# Single mutations in an antibody Fv against an AsnC-like helix-turn-helix protein

An arginine projects from a helix of the target, an AsnC-like helix-turn-helix protein, offering a binder both a positive charge and a long aliphatic stem. The surrounding site mixes small hydrophobic residues with polar and charged ones.

Target sequence: MVHAYILVQTEVGRISTVASAIAEIPGVVSAEEAIGPYDVIVRAQAPDMDELGRLVIAQVQAVEGITRTLTCSVVSV

Starting antibody Fv: VH: QVQLVQSGAEVKKPGASVKVSCKAFGYILKHFFIHWVRQAPGQGLEWVGWIDPFDGKTNYAQKFQGRVTMTRDTSISTAYMELSRLRSDDTAVYYCARSISPMTELAIWGQGTMVTVSS VL: DIQMTQSPSSVSASVGDRVTIACRASESIDFWLNWYQQRPGKAPQLLIYAADFLQSGVPSRFSGSGSGTDFTLTINSLQPEDFATYYCQQSESSRATFGGGTKLEIK

Computed backbone of the complex, before any changes:
């Protein structure tokens, strides 16, 4: 299992719509609305990095109303 | 339970219009895209277009541009497809289907609405 | 628009057989390829998304593969309920297009 956080900025007025859409993507653990430089904080997981990129990150980025994303992969120790 | 329930079968004459409804249950309509896909008897699936119920933005297949109008009423959780200037080759089952975004899969389908155009 | 070509258009097979269905895109669609099953008189149902991921509830005898322009659906150990029509569909361009379908018939 690999984990990532995806920080999302949205178009004005689309935060709840974007968060709701992201929450239904397979591999998304949570999509929480936030106050700050990013509007939605996404926790995601997948069996490996290829599935994380292809299945989760790419599908998140395809959601309508997103203006920017930043992906932070979690490093295991 | 998430589901899409469509209006009943329609019989129309050439030149008329038809409006098919698609009511969403178990989720908030404006958060997800609705596609319309048709299937003529014995034929394959043909994409008609999508609507974003959030703001009403649409994207239509070129074949239907100028004849199709997709709308929604979020207060009753319902999307609509209207096809005008009907002709016999518009006879088909019309499906609505939900996607998370325009680039993702159609995971939830309505039961289909048969539209028959005959003289 | 991106054209999707399925082959074969039909196939006859027996229960227990392995069946492979091909789908080719007219230009690269990366992994934005979905597979649907449609039983007679029913709405299509999602089988595989993102080229090779099984939708929840789909039996493991179904698998998908491919990327770019060439994609394959494989059914291992065909069951009676698998006799249906199969469609590939791309959405990379946000203007979805479907393949022509492959009808799987019992021999």
């Amino acid at each position: 299992m690999v984990h990532a956080y995806i920080l999302v900025q949205t178009e004005v007025g689309r935060i709840s719509t974007v968060a709701s859409a992201i929450a239904e993507i397979p591999g998304v653990v949570s999509a929480e609305e936030a106050i700050g430089p990013y509007d939605v904080i996404v926790r995601a997981q997948a069996p490996d990095m290829d599935e994380l990129g292809r299945l989760v990150i790419a599908q998140v980025q395809a959601v309508e109303g997103i203006t920017r994303t930043l992906t932070c992969s979690v490093v295991s120790v | 339970q998430v589901q899409l329930v469509q209006s009943g079968a329609e019989v129309k004459k050439p030149g008329a219009s038809v409006k098919v409804s698609c009511k969403a249950f178990g989720y908030i309509l404006k958060h997800f895209f609705i596609h319309w896909v048709r299937q003529a008897p014995g034929q394959g699936l043909e994409w008609v277009g999508w609507i974003d119920p959030f703001d009403g933005k649409t994207n239509y297949a070129q074949k239907f541009q100028g004849r199709v109008t997709m709308t929604r009423d979020t207060s009753i959780s319902t999307a609509y497809m209207e096809l005008s200037r009907l002709r016999s080759d518009d006879t088909a089952v019309y499906y609505c289907a939900r996607s998370i975004s325009p680039m993702t899969e159609l995971a939830i389908w309505g039961q289909g609405t048969m539209v028959t155009v005959s003289s | 628009d991106i054209q999707m070509t399925q082959s074969p258009s039909s196939v006859s097979a027996s229960v227990g057989d392995r069946v492979t269905i091909a789908c080719r895109a007219s230009e690269s669609i990366d992994f934005w390829l979905n597979w649907y099953q449609q039983r007679p008189g029913k709405a299509p149902q999602l089988l595989i998304y993102a080229a090779d991921f099984l939708q929840s509830g789909v039996p493991s005898r179904f698998s998908g593969s491919g990327s770019g322009t060439d994609f394959t659906l494989t059914i291992n150990s065909l069951q009676p309920e698998d006799f249906a029509t199969y469609y590939c569909q791309q959405s990379e361009s946000s203007r979805a297009t479907f393949g022509g379908g492959t009808k799987l018939e019992i021999k």

Numbering runs sequentially along each chain and follows no antibody scheme. Binder residues are prefixed heavy or light, and all others belong to the target. Every structure and outcome here reflects a computational prediction, and none comes from an experiment. Each design adds one mutation to the parent sequence, meaning the best design up to that point, and is compared with it.

## 1. Heavy F33A

Heavy F33, in CDR-H1, rests against target E64. Cutting it back to alanine is predicted to weaken binding greatly. The Fv can no longer be placed reliably on the target, so there are no new contacts to interpret. The ring may support both the E64 contact and the shape of nearby binder loops.

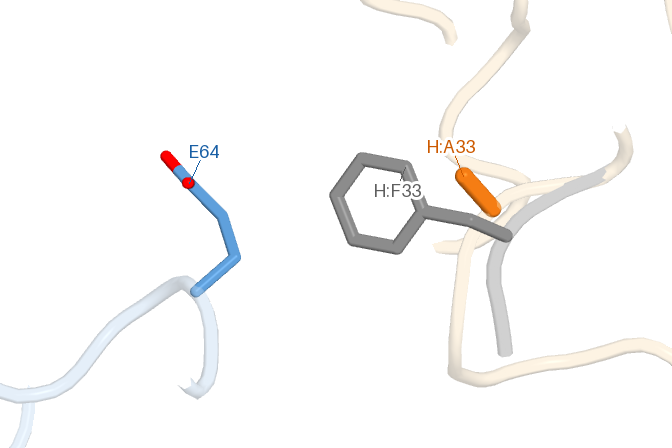
Heavy F33A is overlaid on the parent's pose near E64, with the old side chain gray, the new one orange and the target blue. Here and below, any dashes link polar atoms that lie close in one sampled model; the discussion ignores those that don't recur across predictions.

## 2. Heavy S101F

In CDR-H3, heavy S101 sits against A62 and hydrogen-bonds to its backbone. Phenylalanine here is predicted to be strongly deleterious, and the binding geometry becomes uncertain. Its side chain cannot replace the hydroxyl's bond and is probably too large for so close an approach to the target backbone.

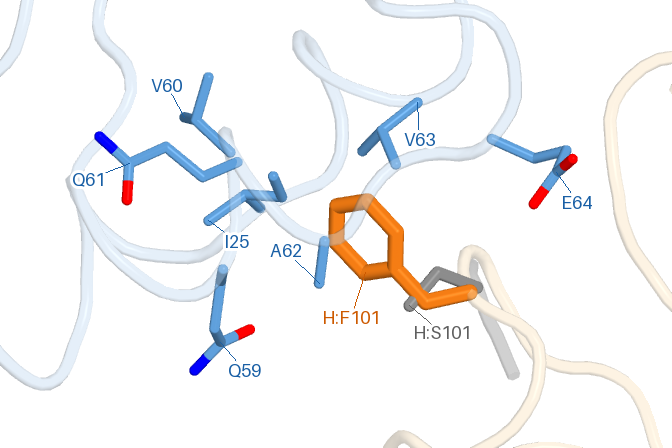
Heavy S101F is superimposed on the parent's pose, with target I25 and Q59 through E64.

## 3. Heavy M103R

Arginine replaces heavy M103, a CDR-H3 residue that lies against A62. The design is predicted to bind better and becomes the parent sequence. Heavy R103 only grazes A62, so direct contacts do not explain the gain. A charged side chain may simply suit a position with access to solvent.

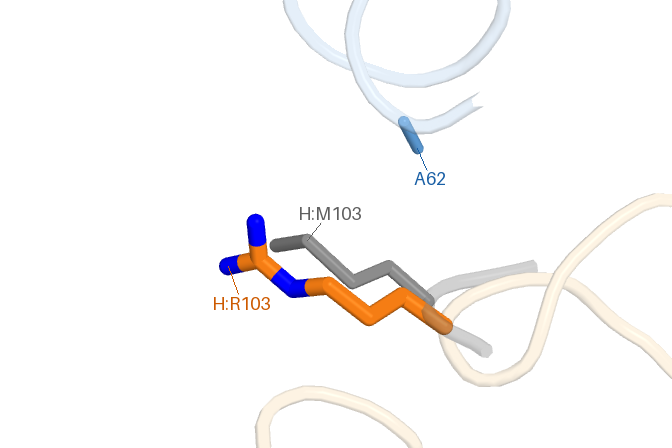
Heavy M103R is shown beside target A62.

## 4. Light F53G

Light F53, in CDR-L2, leans on E51 and R54, and this mutation removes its side chain. The glycine design comes out ahead in the prediction and is carried forward. Only a faint contact with L55 remains. The ring may have crowded this edge of the interface, or glycine may let the loop settle more comfortably.

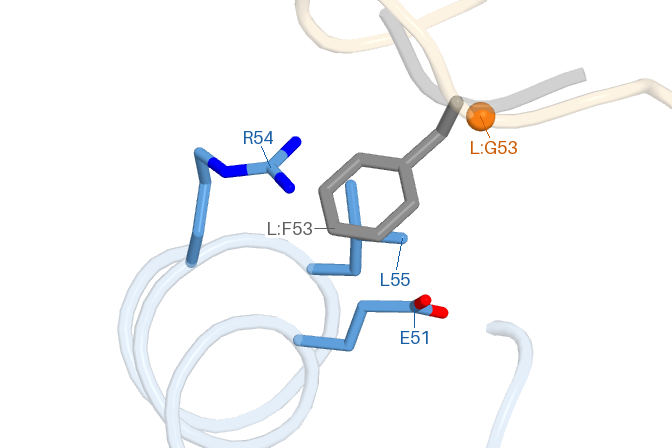
Light F53G appears with target E51, R54 and L55.

## 5. Heavy F54D

Heavy F54 of CDR-H2, which covers R14 and T17, becomes aspartate. This is predicted to destabilize the complex severely. Heavy D54 forms a salt bridge with R14 but gives up the ring's packing. An added charge pair seems to be poor compensation, perhaps because heavy D52 already pairs with that arginine and the loop is already acidic.

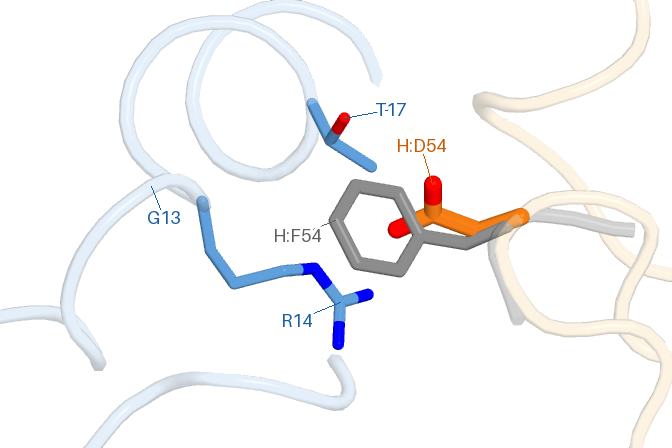
Heavy F54D is drawn with target G13, R14 and T17.

## 6. Light F31Q

In CDR-L1, light F31 spans R54 and A58, about one helical turn apart. With glutamine in its place, the Fv is predicted to bind worse. Light Q31 lies along R54 and hydrogen-bonds to its backbone, but the A58 contact disappears, as does the backbone hydrogen bond from light A50 to R54. The new polar contact apparently cannot replace a broad hydrophobic face.

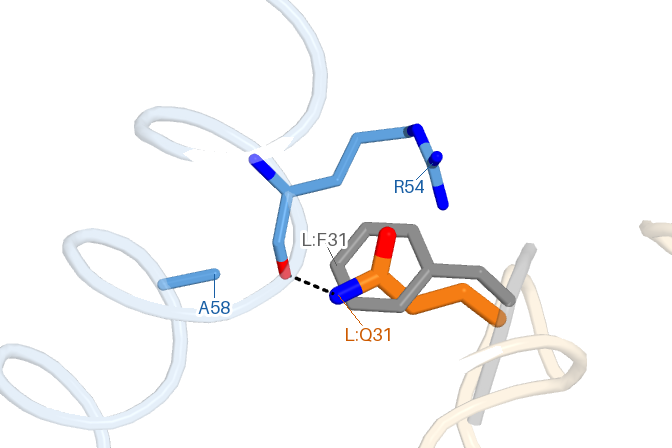
Light F31Q is shown next to target R54 and A58.

## 7. Light F31T

Threonine now replaces the same light F31 ring over R54 and A58. This design falls far behind the parent sequence in the prediction. Light T31 retains contact with R54 alone. Shorter and branched near the backbone, it supplies neither phenylalanine's reach nor glutamine's hydrogen bond, which may explain the larger penalty.

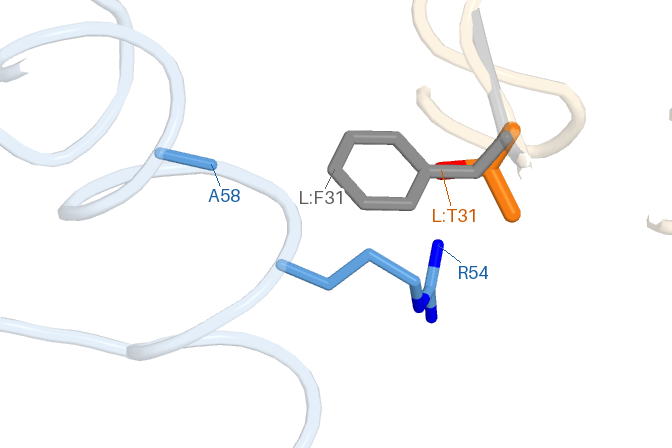
Light F31T is shown with target R54 and A58.

## 8. Heavy D52W

Heavy D52, in CDR-H2, forms a salt bridge with R14. Mutation to tryptophan is predicted to weaken binding. The indole settles against R14 and E64, but the charge pair is gone, and light A50 loses its backbone hydrogen bond to R54. Complementary charge seems more useful here than extra contact area.

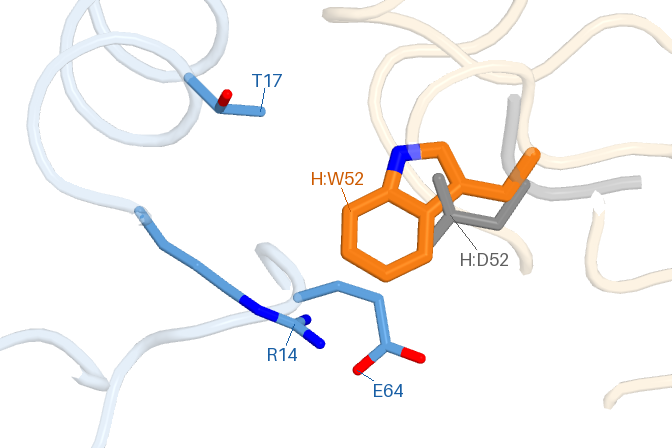
Heavy D52W appears among target R14, T17 and E64.

## 9. Light Y49V

Light Y49 is a framework residue that reaches P26 and L55. Valine is predicted to be deleterious here. It merely brushes L55 and Q59 and no longer engages P26, probably because it is too short to span the distance from framework to target.

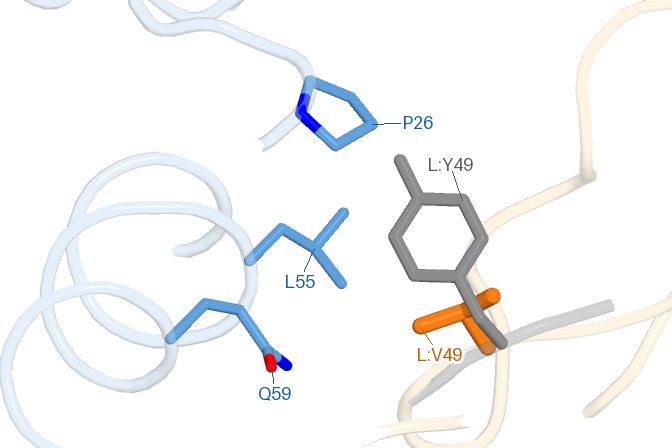
Light Y49V is drawn with target P26, L55 and Q59.

## 10. Heavy E105Q

Heavy E105, in CDR-H3, makes only marginal contact with Q59. Exchanging its carboxylate for glutamine's amide is predicted to strengthen binding, and the mutation joins heavy M103R and light F53G in the parent sequence. Heavy Q105 hydrogen-bonds to Q59, although light Y49 loses its packing against L55. The likely advantage is that an amide can both donate and accept hydrogen bonds and costs less to remove from water.

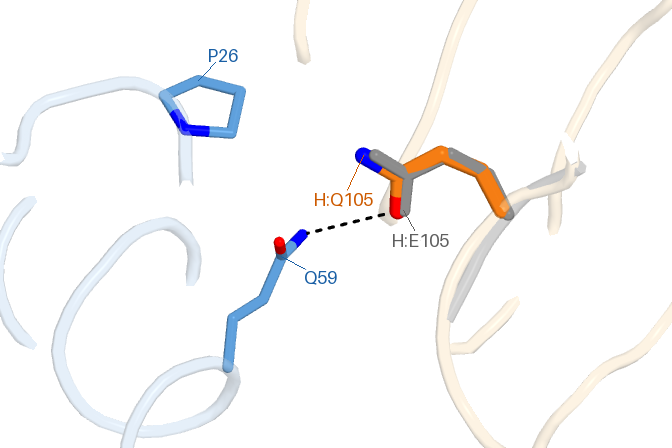
Heavy E105Q is shown with target P26 and Q59.

## 11. Light D52N

Asparagine replaces light D52, the CDR-L2 residue that forms a salt bridge with R54. The mutation is predicted to be neutral and is not retained. Light N52 only skims R54 and L55, while light Y49 regains its contact with L55. That recovery may offset the lost charge pair, or the bridge may contribute little to begin with.

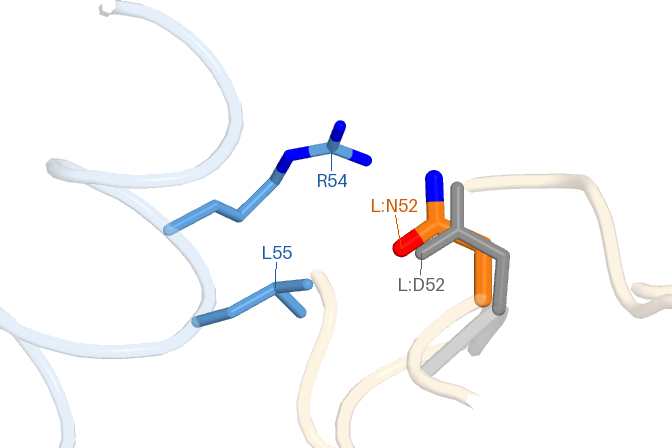
Light D52N appears beside target R54 and L55.

## 12. Heavy K30R

Heavy K30, in CDR-H1, has a glancing contact with T17. With arginine there, the Fv is predicted to bind about as well, and the parent sequence stands. Heavy R30 meets T17 just as faintly, suggesting that the larger charged group finds no new partner.

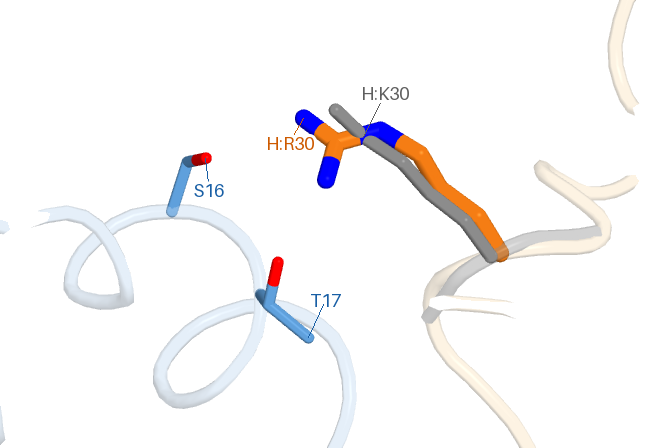
Heavy K30R is drawn near target S16 and T17.

## 13. Light G53W

Light G53, which scarcely reaches L55, becomes tryptophan. The mutation is predicted to destabilize the complex. The new ring contacts P47, E51 and L55, but the hydrogen bond between heavy Q105 and Q59 is lost. Both aromatic residues tried here trail glycine, which suggests that bulk at this edge disturbs the fit elsewhere.

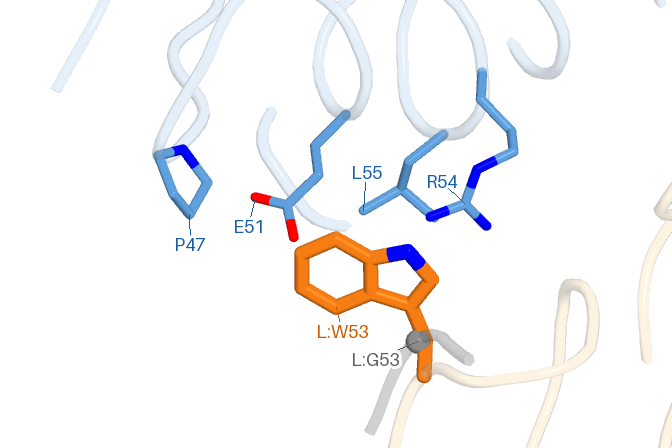
Light G53W is shown with target P47, E51, R54 and L55.

## 14. Heavy R98H

At the base of CDR-H3, heavy R98 makes a salt bridge with E24. Histidine is predicted to weaken binding sharply. It keeps no persistent contact with the target, and heavy F32 also loses its packing against A21. Being shorter and mostly uncharged at neutral pH, histidine probably lacks both the reach and the charge to hold E24.

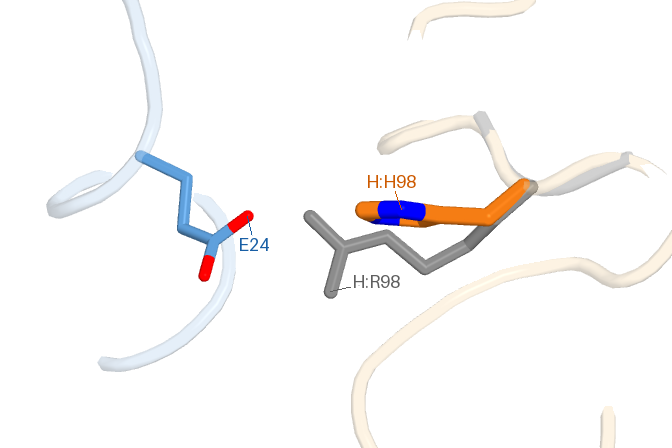
Heavy R98H appears with target E24.

## 15. Heavy K30S

Serine replaces heavy K30, which lies just within reach of T17. The design comes out level in the prediction, so lysine stays. Heavy S30 keeps a similarly faint contact, and light Y49 again meets L55. Since lysine, arginine and serine fare alike, neither length nor positive charge appears important here.

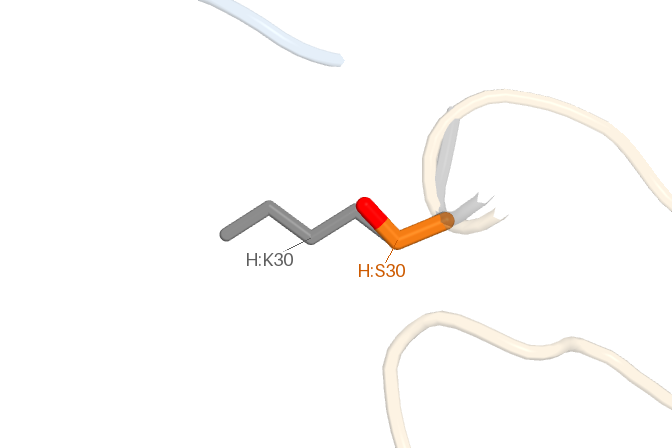
Heavy K30S is shown with no target residue near enough to be drawn.

## 16. Heavy I100E

Heavy I100, in CDR-H3, nestles against A21, E24 and I25. The glutamate design is predicted to bind much worse. Heavy E100 still contacts A21 and I25, and new packing appears between heavy S101 and V63 and between light W32 and A62. These gains are probably outweighed by placing a negative charge on a hydrophobic patch beside the acidic E24.

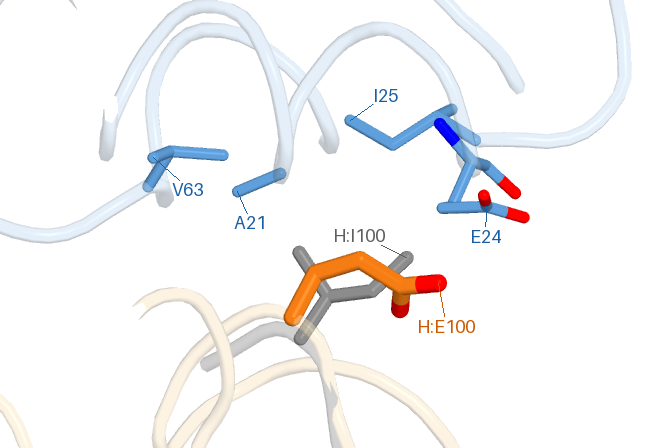
Heavy I100E is drawn among target A21, E24, I25 and V63.

## 17. Heavy I100S

The same heavy I100, seated against A21, E24 and I25, becomes serine. This design comes out behind in the prediction. Heavy S100 makes only tenuous contact with those residues. The penalty is smaller than glutamate's, consistent with an underfilled hydrophobic patch costing less than one occupied by an acid.

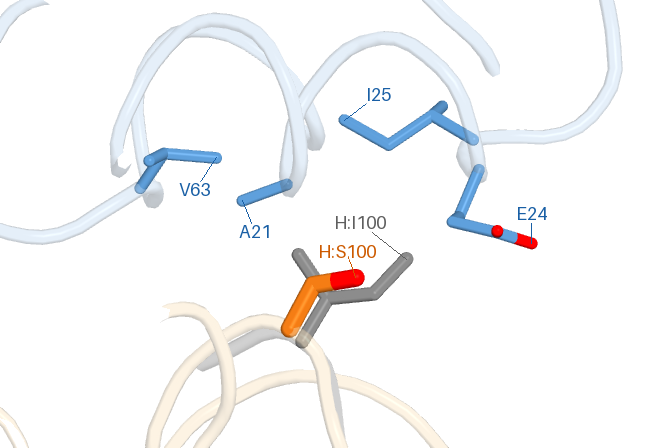
Heavy I100S is shown with target A21, E24, I25 and V63.

## The resulting design and what the predictions favor

The best design carries heavy M103R, light F53G and heavy E105Q, and is predicted to bind far better than the starting Fv. Its interface is modelled with confidence.

Final sequence: VH: QVQLVQSGAEVKKPGASVKVSCKAFGYILKHFFIHWVRQAPGQGLEWVGWIDPFDGKTNYAQKFQGRVTMTRDTSISTAYMELSRLRSDDTAVYYCARSISPRTQLAIWGQGTMVTVSS VL: DIQMTQSPSSVSASVGDRVTIACRASESIDFWLNWYQQRPGKAPQLLIYAADGLQSGVPSRFSGSGSGTDFTLTINSLQPEDFATYYCQQSESSRATFGGGTKLEIK

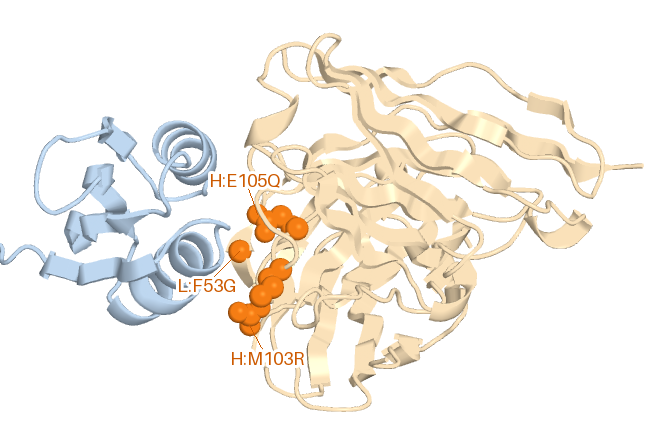
The whole final complex has the target in pale blue and the binder in pale orange, with side chains that differ from the start as orange spheres.

In CDR-H3, the predictions favor a long cation at heavy 98 for E24, a hydrophobic side chain at heavy 100 for A21 and I25, and a small hydrogen-bond donor at heavy 101 for the A62 backbone. A neutral amide at heavy 105 suits Q59. Arginine is preferred to methionine at heavy 103, for reasons the contacts leave open.

Around this loop, they favor aromatic rings at heavy 33 against E64, heavy 54 against R14 and T17, light 31 across R54 and A58, and light 49 against P26. Aspartate is favored at heavy 52 for R14, which also pairs with heavy D55 in the final model. By contrast, light 52 can trade its salt bridge for an amide at little predicted cost, and heavy 30 tolerates both replacements tried.

The predictions argue against shrinking those aromatic residues, shortening heavy 98, adding bulk at heavy 101, or placing an acid at heavy 54 or heavy 100. They also disfavor a large ring at light 53, where glycine does better despite touching less of the target.